The target was a glyoxalase from Bacteroidota.

Target sequence: MITKLTHVNVWVINQDSAYDFYTNKLGFKVKLDLPMGQDGRWLTVTPPGQPDLELVLFPVSRSVFSGETIDSLKHLVQSGTFGVAVLTCDDIFATYEELSAKGVEFSKPPTKEFYGTEAIFKDDSGNWYSLAQLT

Starting minibinder: SKESIFEKGKKGMSEEEKEEYKKEALKTLREIAKVILKKGEVDEQEVYYAWMFMGIEEEEADDRMEALKEIIKELQ

All structures and outcomes described here were predicted by computation, and none was checked by experiment.

The first candidate, F53R, was predicted to be tolerated, with binding about level with the start. In binder helix 3, Phe53 had rested against target Trp42 and Phe58, whereas arginine reached only Trp42. The contact with Phe58 therefore seemed dispensable at this position. The starting sequence remained the working design.

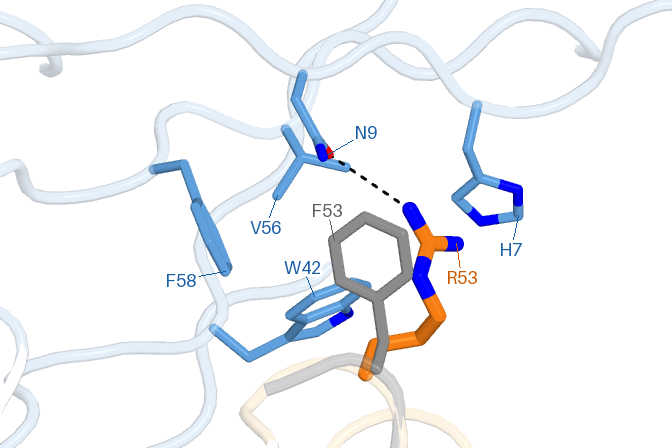
F53R is shown with the old side chain in gray, the new one in orange, and target residues including Trp42 and Phe58 in blue. Throughout, dashed lines are the polar contacts of just the one model drawn; only those that persist from model to model count as bonds in the text.

With I32Y, in helix 2, predicted affinity decreased. Binder Ile32 had sat against target Pro35, but the tyrosine variant could not be placed reliably on the target. The ring may have been too bulky for the site.

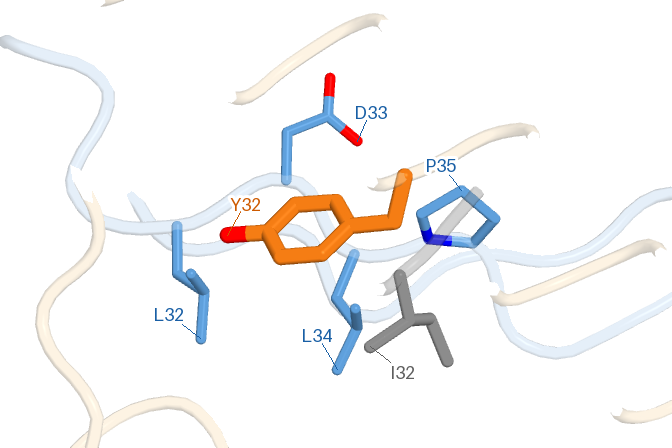
I32Y is shown beside target Leu32, Asp33, Leu34 and Pro35.

F53H left computed binding essentially unchanged and was not adopted. Like arginine, histidine kept the contact with target Trp42 and gave up Phe58, again suggesting that binder position 53 did not need a large hydrophobic side chain.

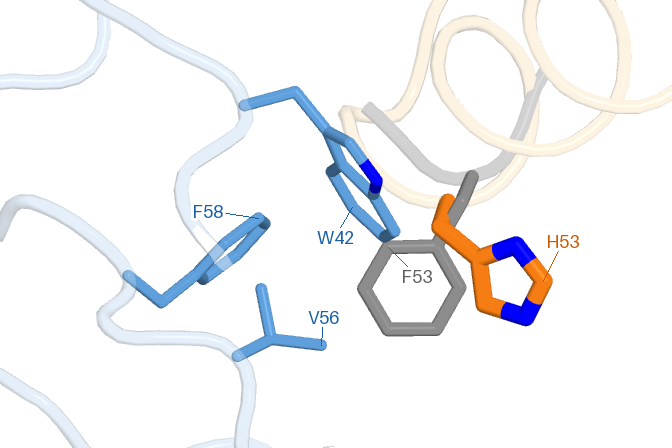
F53H is shown with target Trp42, Val56 and Phe58.

The charge reversal E7K was predicted to be neutral. Neither glutamate nor lysine at this binder loop position made lasting contact with the target, and the working design stayed as it was.

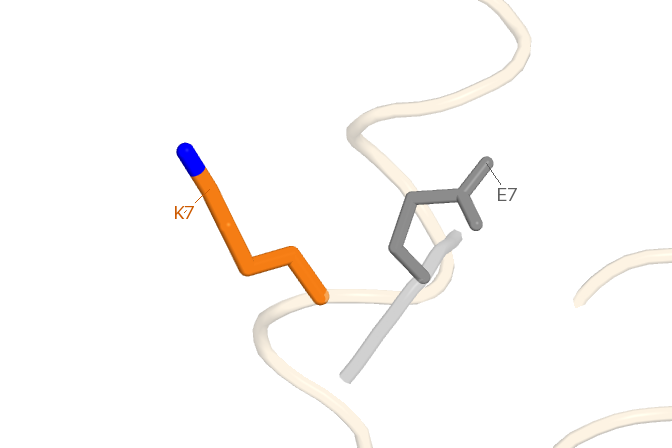
E7K is shown with the old binder overlaid on the new pose and no target residue near enough to draw.

I32E made no appreciable difference to predicted affinity and was not kept. Glutamate preserved the contact with target Pro35 and added Leu34, while binder Lys39 gained a hydrogen bond to the backbone of target Lys31. The cost of placing a charge beside nonpolar residues may have offset these additions.

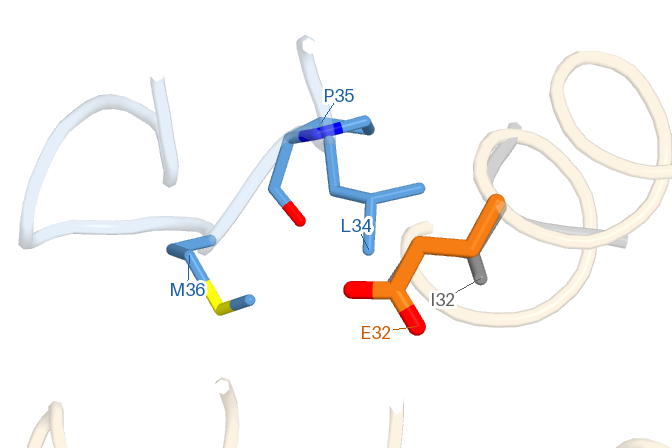
I32E is shown next to target Leu34, Pro35 and Met36.

Together, K10T, A50F and W51V were predicted to be severely damaging, and no dependable complex emerged. Binder Lys10, in a loop, had no regular partner on the target, but Ala50 and Trp51 in helix 3 had lain against target Trp42 and Met36, respectively. Crowding at position 50 and loss of the broad tryptophan surface were both plausible causes.

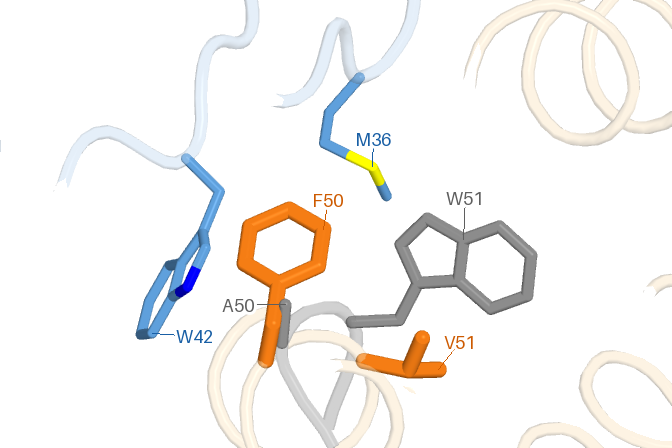
A50F and W51V are shown with target Met36 and Trp42.

The next candidate combined K2V, E31V and F53S, and computed binding went up. Binder Glu31 in helix 2 had only grazed target Pro35, whereas valine settled against it, a suitable nonpolar pairing. Ser53 touched target Trp42 but not Phe58, and position 2 in helix 1 stayed out of the interface. Hydrogen bonds also appeared from binder Lys39 to the target Lys31 backbone and from binder Glu46 to target His7. No single replacement could be credited, and all three entered the working design.

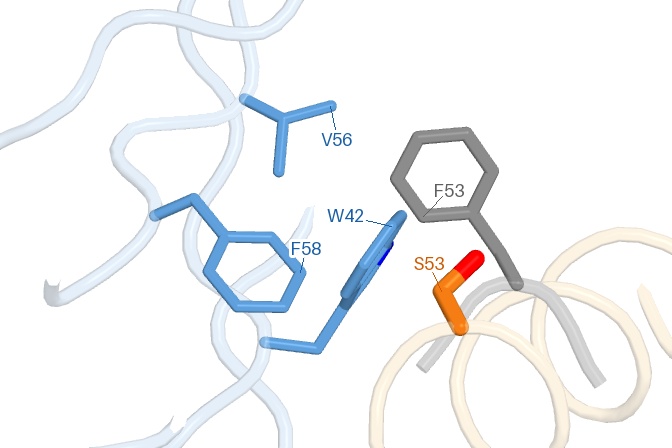
F53S is shown with target Trp42, Val56 and Phe58.

On that background, I32Q was predicted to strengthen binding and was carried forward. Where isoleucine had simply touched target Pro35, glutamine hydrogen-bonded to its backbone and leaned on Leu34. Binder Thr28 shifted from target Pro35 to Met36, and binder Val35 picked up Pro35. A flexible, neutral amide probably suited this strand because it can donate a hydrogen bond, unlike isoleucine or charged glutamate, without the bulk of tyrosine.

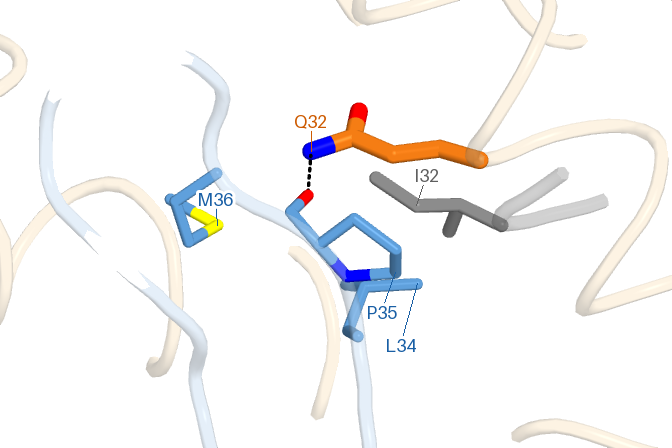
I32Q is shown alongside target Leu34, Pro35 and Met36.

Predicted affinity decreased when V31S, V47F and A50G were introduced together. Binder Ser31 still met target Pro35, and Phe47 in helix 3 pressed on target Leu34, but Gly50 only brushed the Trp42 ring that alanine had rested on. Binder Met54 lost target Trp42 and Phe58, and Gln32 moved its packing from target Leu34 to Pro35. A looser fit around Trp42 may have contributed.

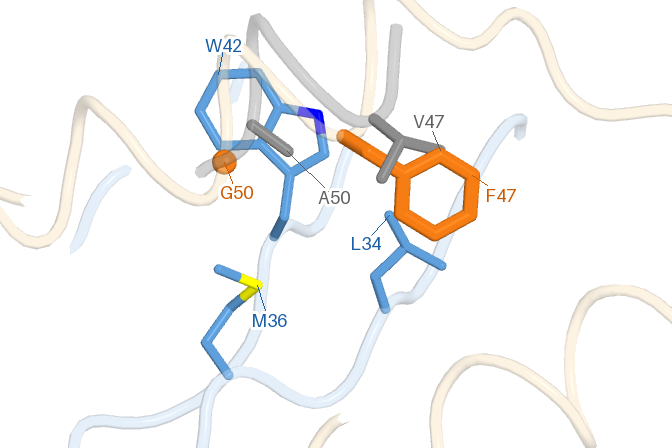
A50G and V47F are shown with target Leu34, Met36 and Trp42.

E46H, in helix 3, was predicted to weaken binding. In this comparison, binder Glu46 touched target Leu32 and lay near the like-charged target Glu54. Histidine removed that repulsion, kept Leu32, and added both packing and a hydrogen bond with target Trp42. These apparently favorable contacts did not explain the result.

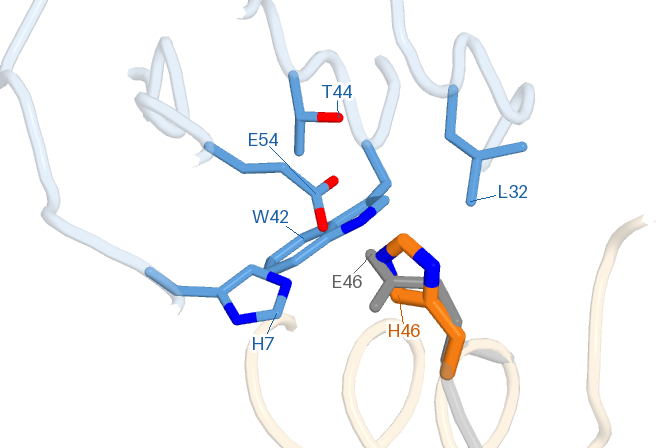
E46H is shown among target His7, Leu32, Trp42, Thr44 and Glu54.

Computed binding went down with K39G. From helix 2, binder Lys39 had hydrogen-bonded to the backbone of target Lys31 and lain along target Leu32, and glycine did neither. Lysine's long nonpolar stem and polar tip seemed well matched to this strand, although glycine may also have destabilized the helix.

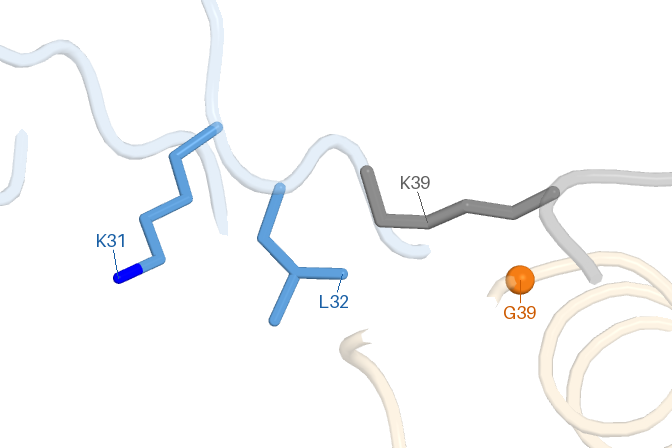
K39G is shown beside target Lys31 and Leu32.

Tried alone, V47F was predicted to be damaging. Phenylalanine made fuller contact with target Leu34, which valine had only skimmed, but binder Val35 lost target Pro35 and binder Met54 lost target Trp42. Although binder Glu46 gained packing against target His7, the larger side chain appeared to cost its neighbors more than it added.

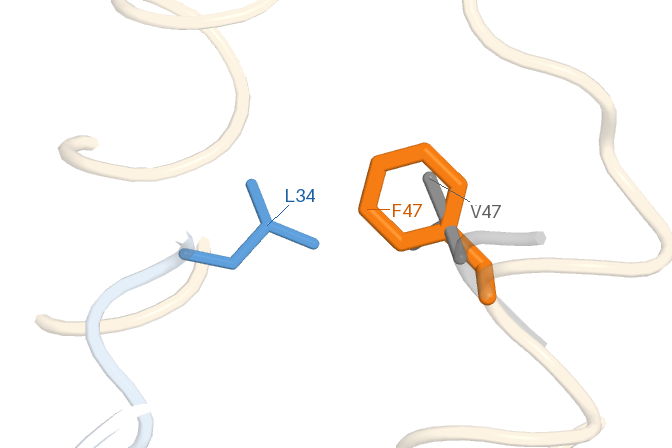
V47F is shown with target Leu34.

With M54F, predicted affinity increased, and this candidate became the working design. Binder Met54 in helix 3 had contacted target Met36, Asp39, Trp42 and Phe58. Phenylalanine retained all of these and extended to Arg41 and Pro59, while binder Glu46 gained packing against target His7 and Trp42. A broad, rigid ring probably filled this partly aromatic patch better than flexible methionine.

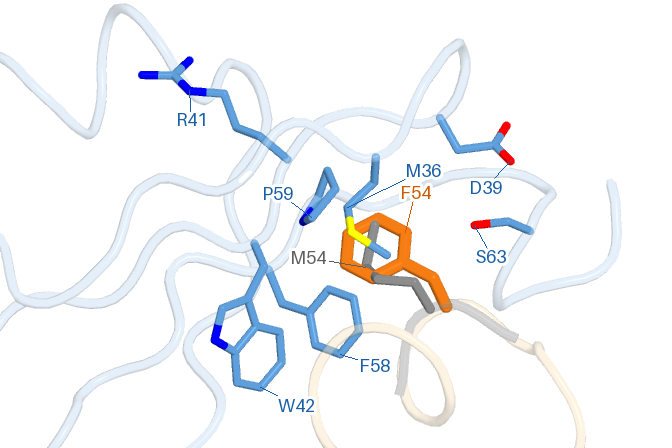
M54F is shown amid target Met36, Asp39, Arg41, Trp42, Phe58 and Pro59.

The combination of V42Y, E46T and S53V sent computed binding sharply down. In a binder loop, Tyr42 lost the contact that valine had made with target Leu32. Binder Glu46 had hydrogen-bonded to target His7 and Trp42, whereas threonine merely touched Trp42, and binder Tyr49 also lost His7. Val53 met target Trp42 and Phe58, as serine did in the working design, so positions 42 and 46 were the likelier sources of harm.

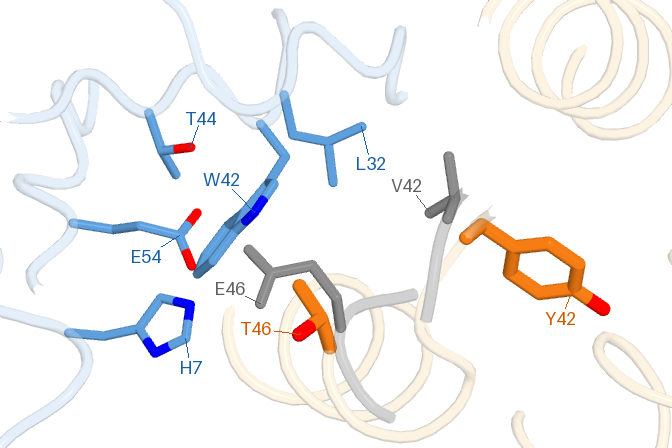
E46T and V42Y are shown with target His7, Leu32, Trp42, Thr44 and Glu54.

A candidate carrying Y21N, E46V and M65I was predicted to weaken binding. Binder positions 21 and 65, in helices 2 and 4, had no persistent target contact before or after. Val46 touched target Trp42 but could not form glutamate's hydrogen bonds, while binder Tyr49 lost target His7 and Ser53 lost Trp42. New contacts from binder Thr28, Gln32 and Val47 to target Gly37, Pro35 and Leu34, respectively, apparently did not compensate. The pattern pointed to position 46 without isolating it.

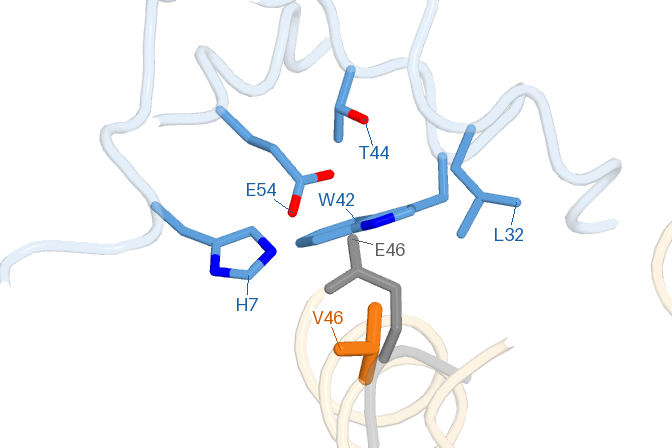
E46V is shown near target His7, Leu32, Trp42, Thr44 and Glu54.

Predicted affinity decreased steeply with A50I, F54K and G55N, and the binder had no reliable placement. Binder Ala50 and Phe54 had both rested on target Trp42, while Gly55 in the adjoining loop had lightly touched target Ser63. Added bulk at position 50, a charge in place of the aromatic ring, or lost loop flexibility could each have been responsible.

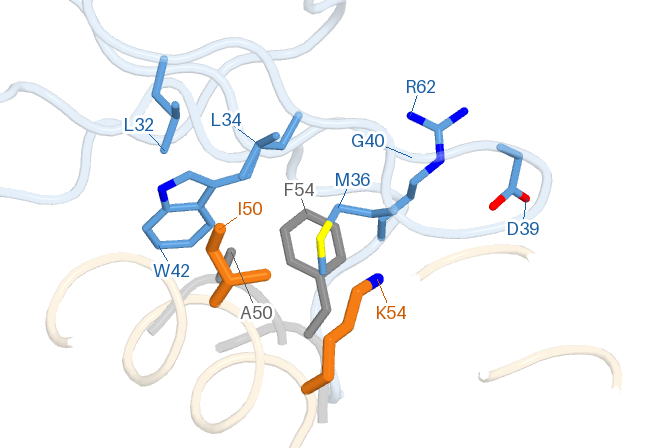
F54K and A50I are shown with target residues including Leu34, Met36, Asp39 and Trp42.

The single replacement A50E was predicted to be highly damaging. Binder Ala50 had set its methyl group against target Trp42, and with glutamate no trustworthy arrangement of the complex was found. The site probably had little room for a longer, charged side chain, consistent with the candidates containing phenylalanine or isoleucine there.

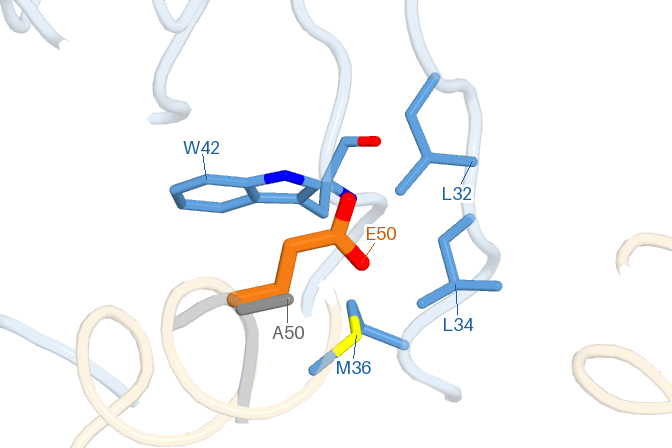
A50E is shown on the earlier design's pose, with target Leu32, Leu34, Met36 and Trp42.

The best design overall carried K2V, E31V, I32Q, F53S and M54F. Its predicted binding was far stronger than that of the start, and its interface was modelled with confidence.

Final sequence: SVESIFEKGKKGMSEEEKEEYKKEALKTLRVQAKVILKKGEVDEQEVYYAWMSFGIEEEEADDRMEALKEIIKELQ

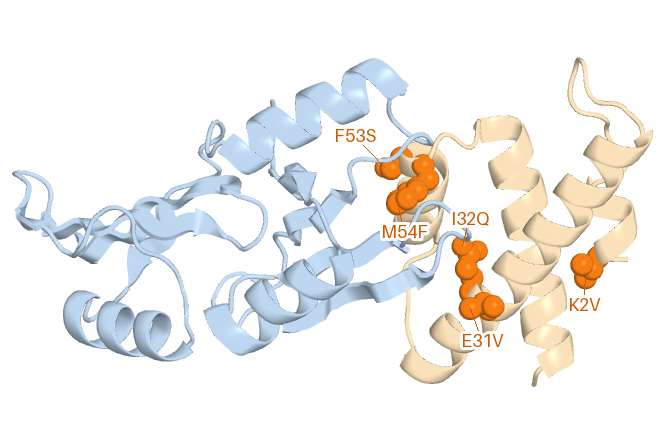
The final complex is shown with the target in pale blue, the binder in pale orange, and side chains that differ from the start as orange spheres.

Overall, the predictions favored a binder that covered both the target strand from Lys31 to Pro35 and the surface around target Trp42. Along the strand, they favored a neutral hydrogen-bond donor, glutamine, at binder position 32 and a long lysine at 39, each reaching the target backbone. Binder Val31, Val35, Ile36 and Val42 supplied nonpolar packing around them, although their individual contributions were not isolated.

Around target Trp42, the predictions favored a small alanine at binder position 50, an aromatic phenylalanine at 54, and a glutamate at 46 that hydrogen-bonded to target His7 and Trp42 despite the nearby Glu54. Binder Tyr49 covered the same two residues, Thr28 and Trp51 met target Met36, and position 53 accepted varied side chains. The predictions disfavored aromatic bulk at binder positions 32 and 47, glycine at 39, histidine at 46 and glutamate at 50, and every candidate that replaced Glu46 or Ala50, alone or in combination, had weaker computed binding.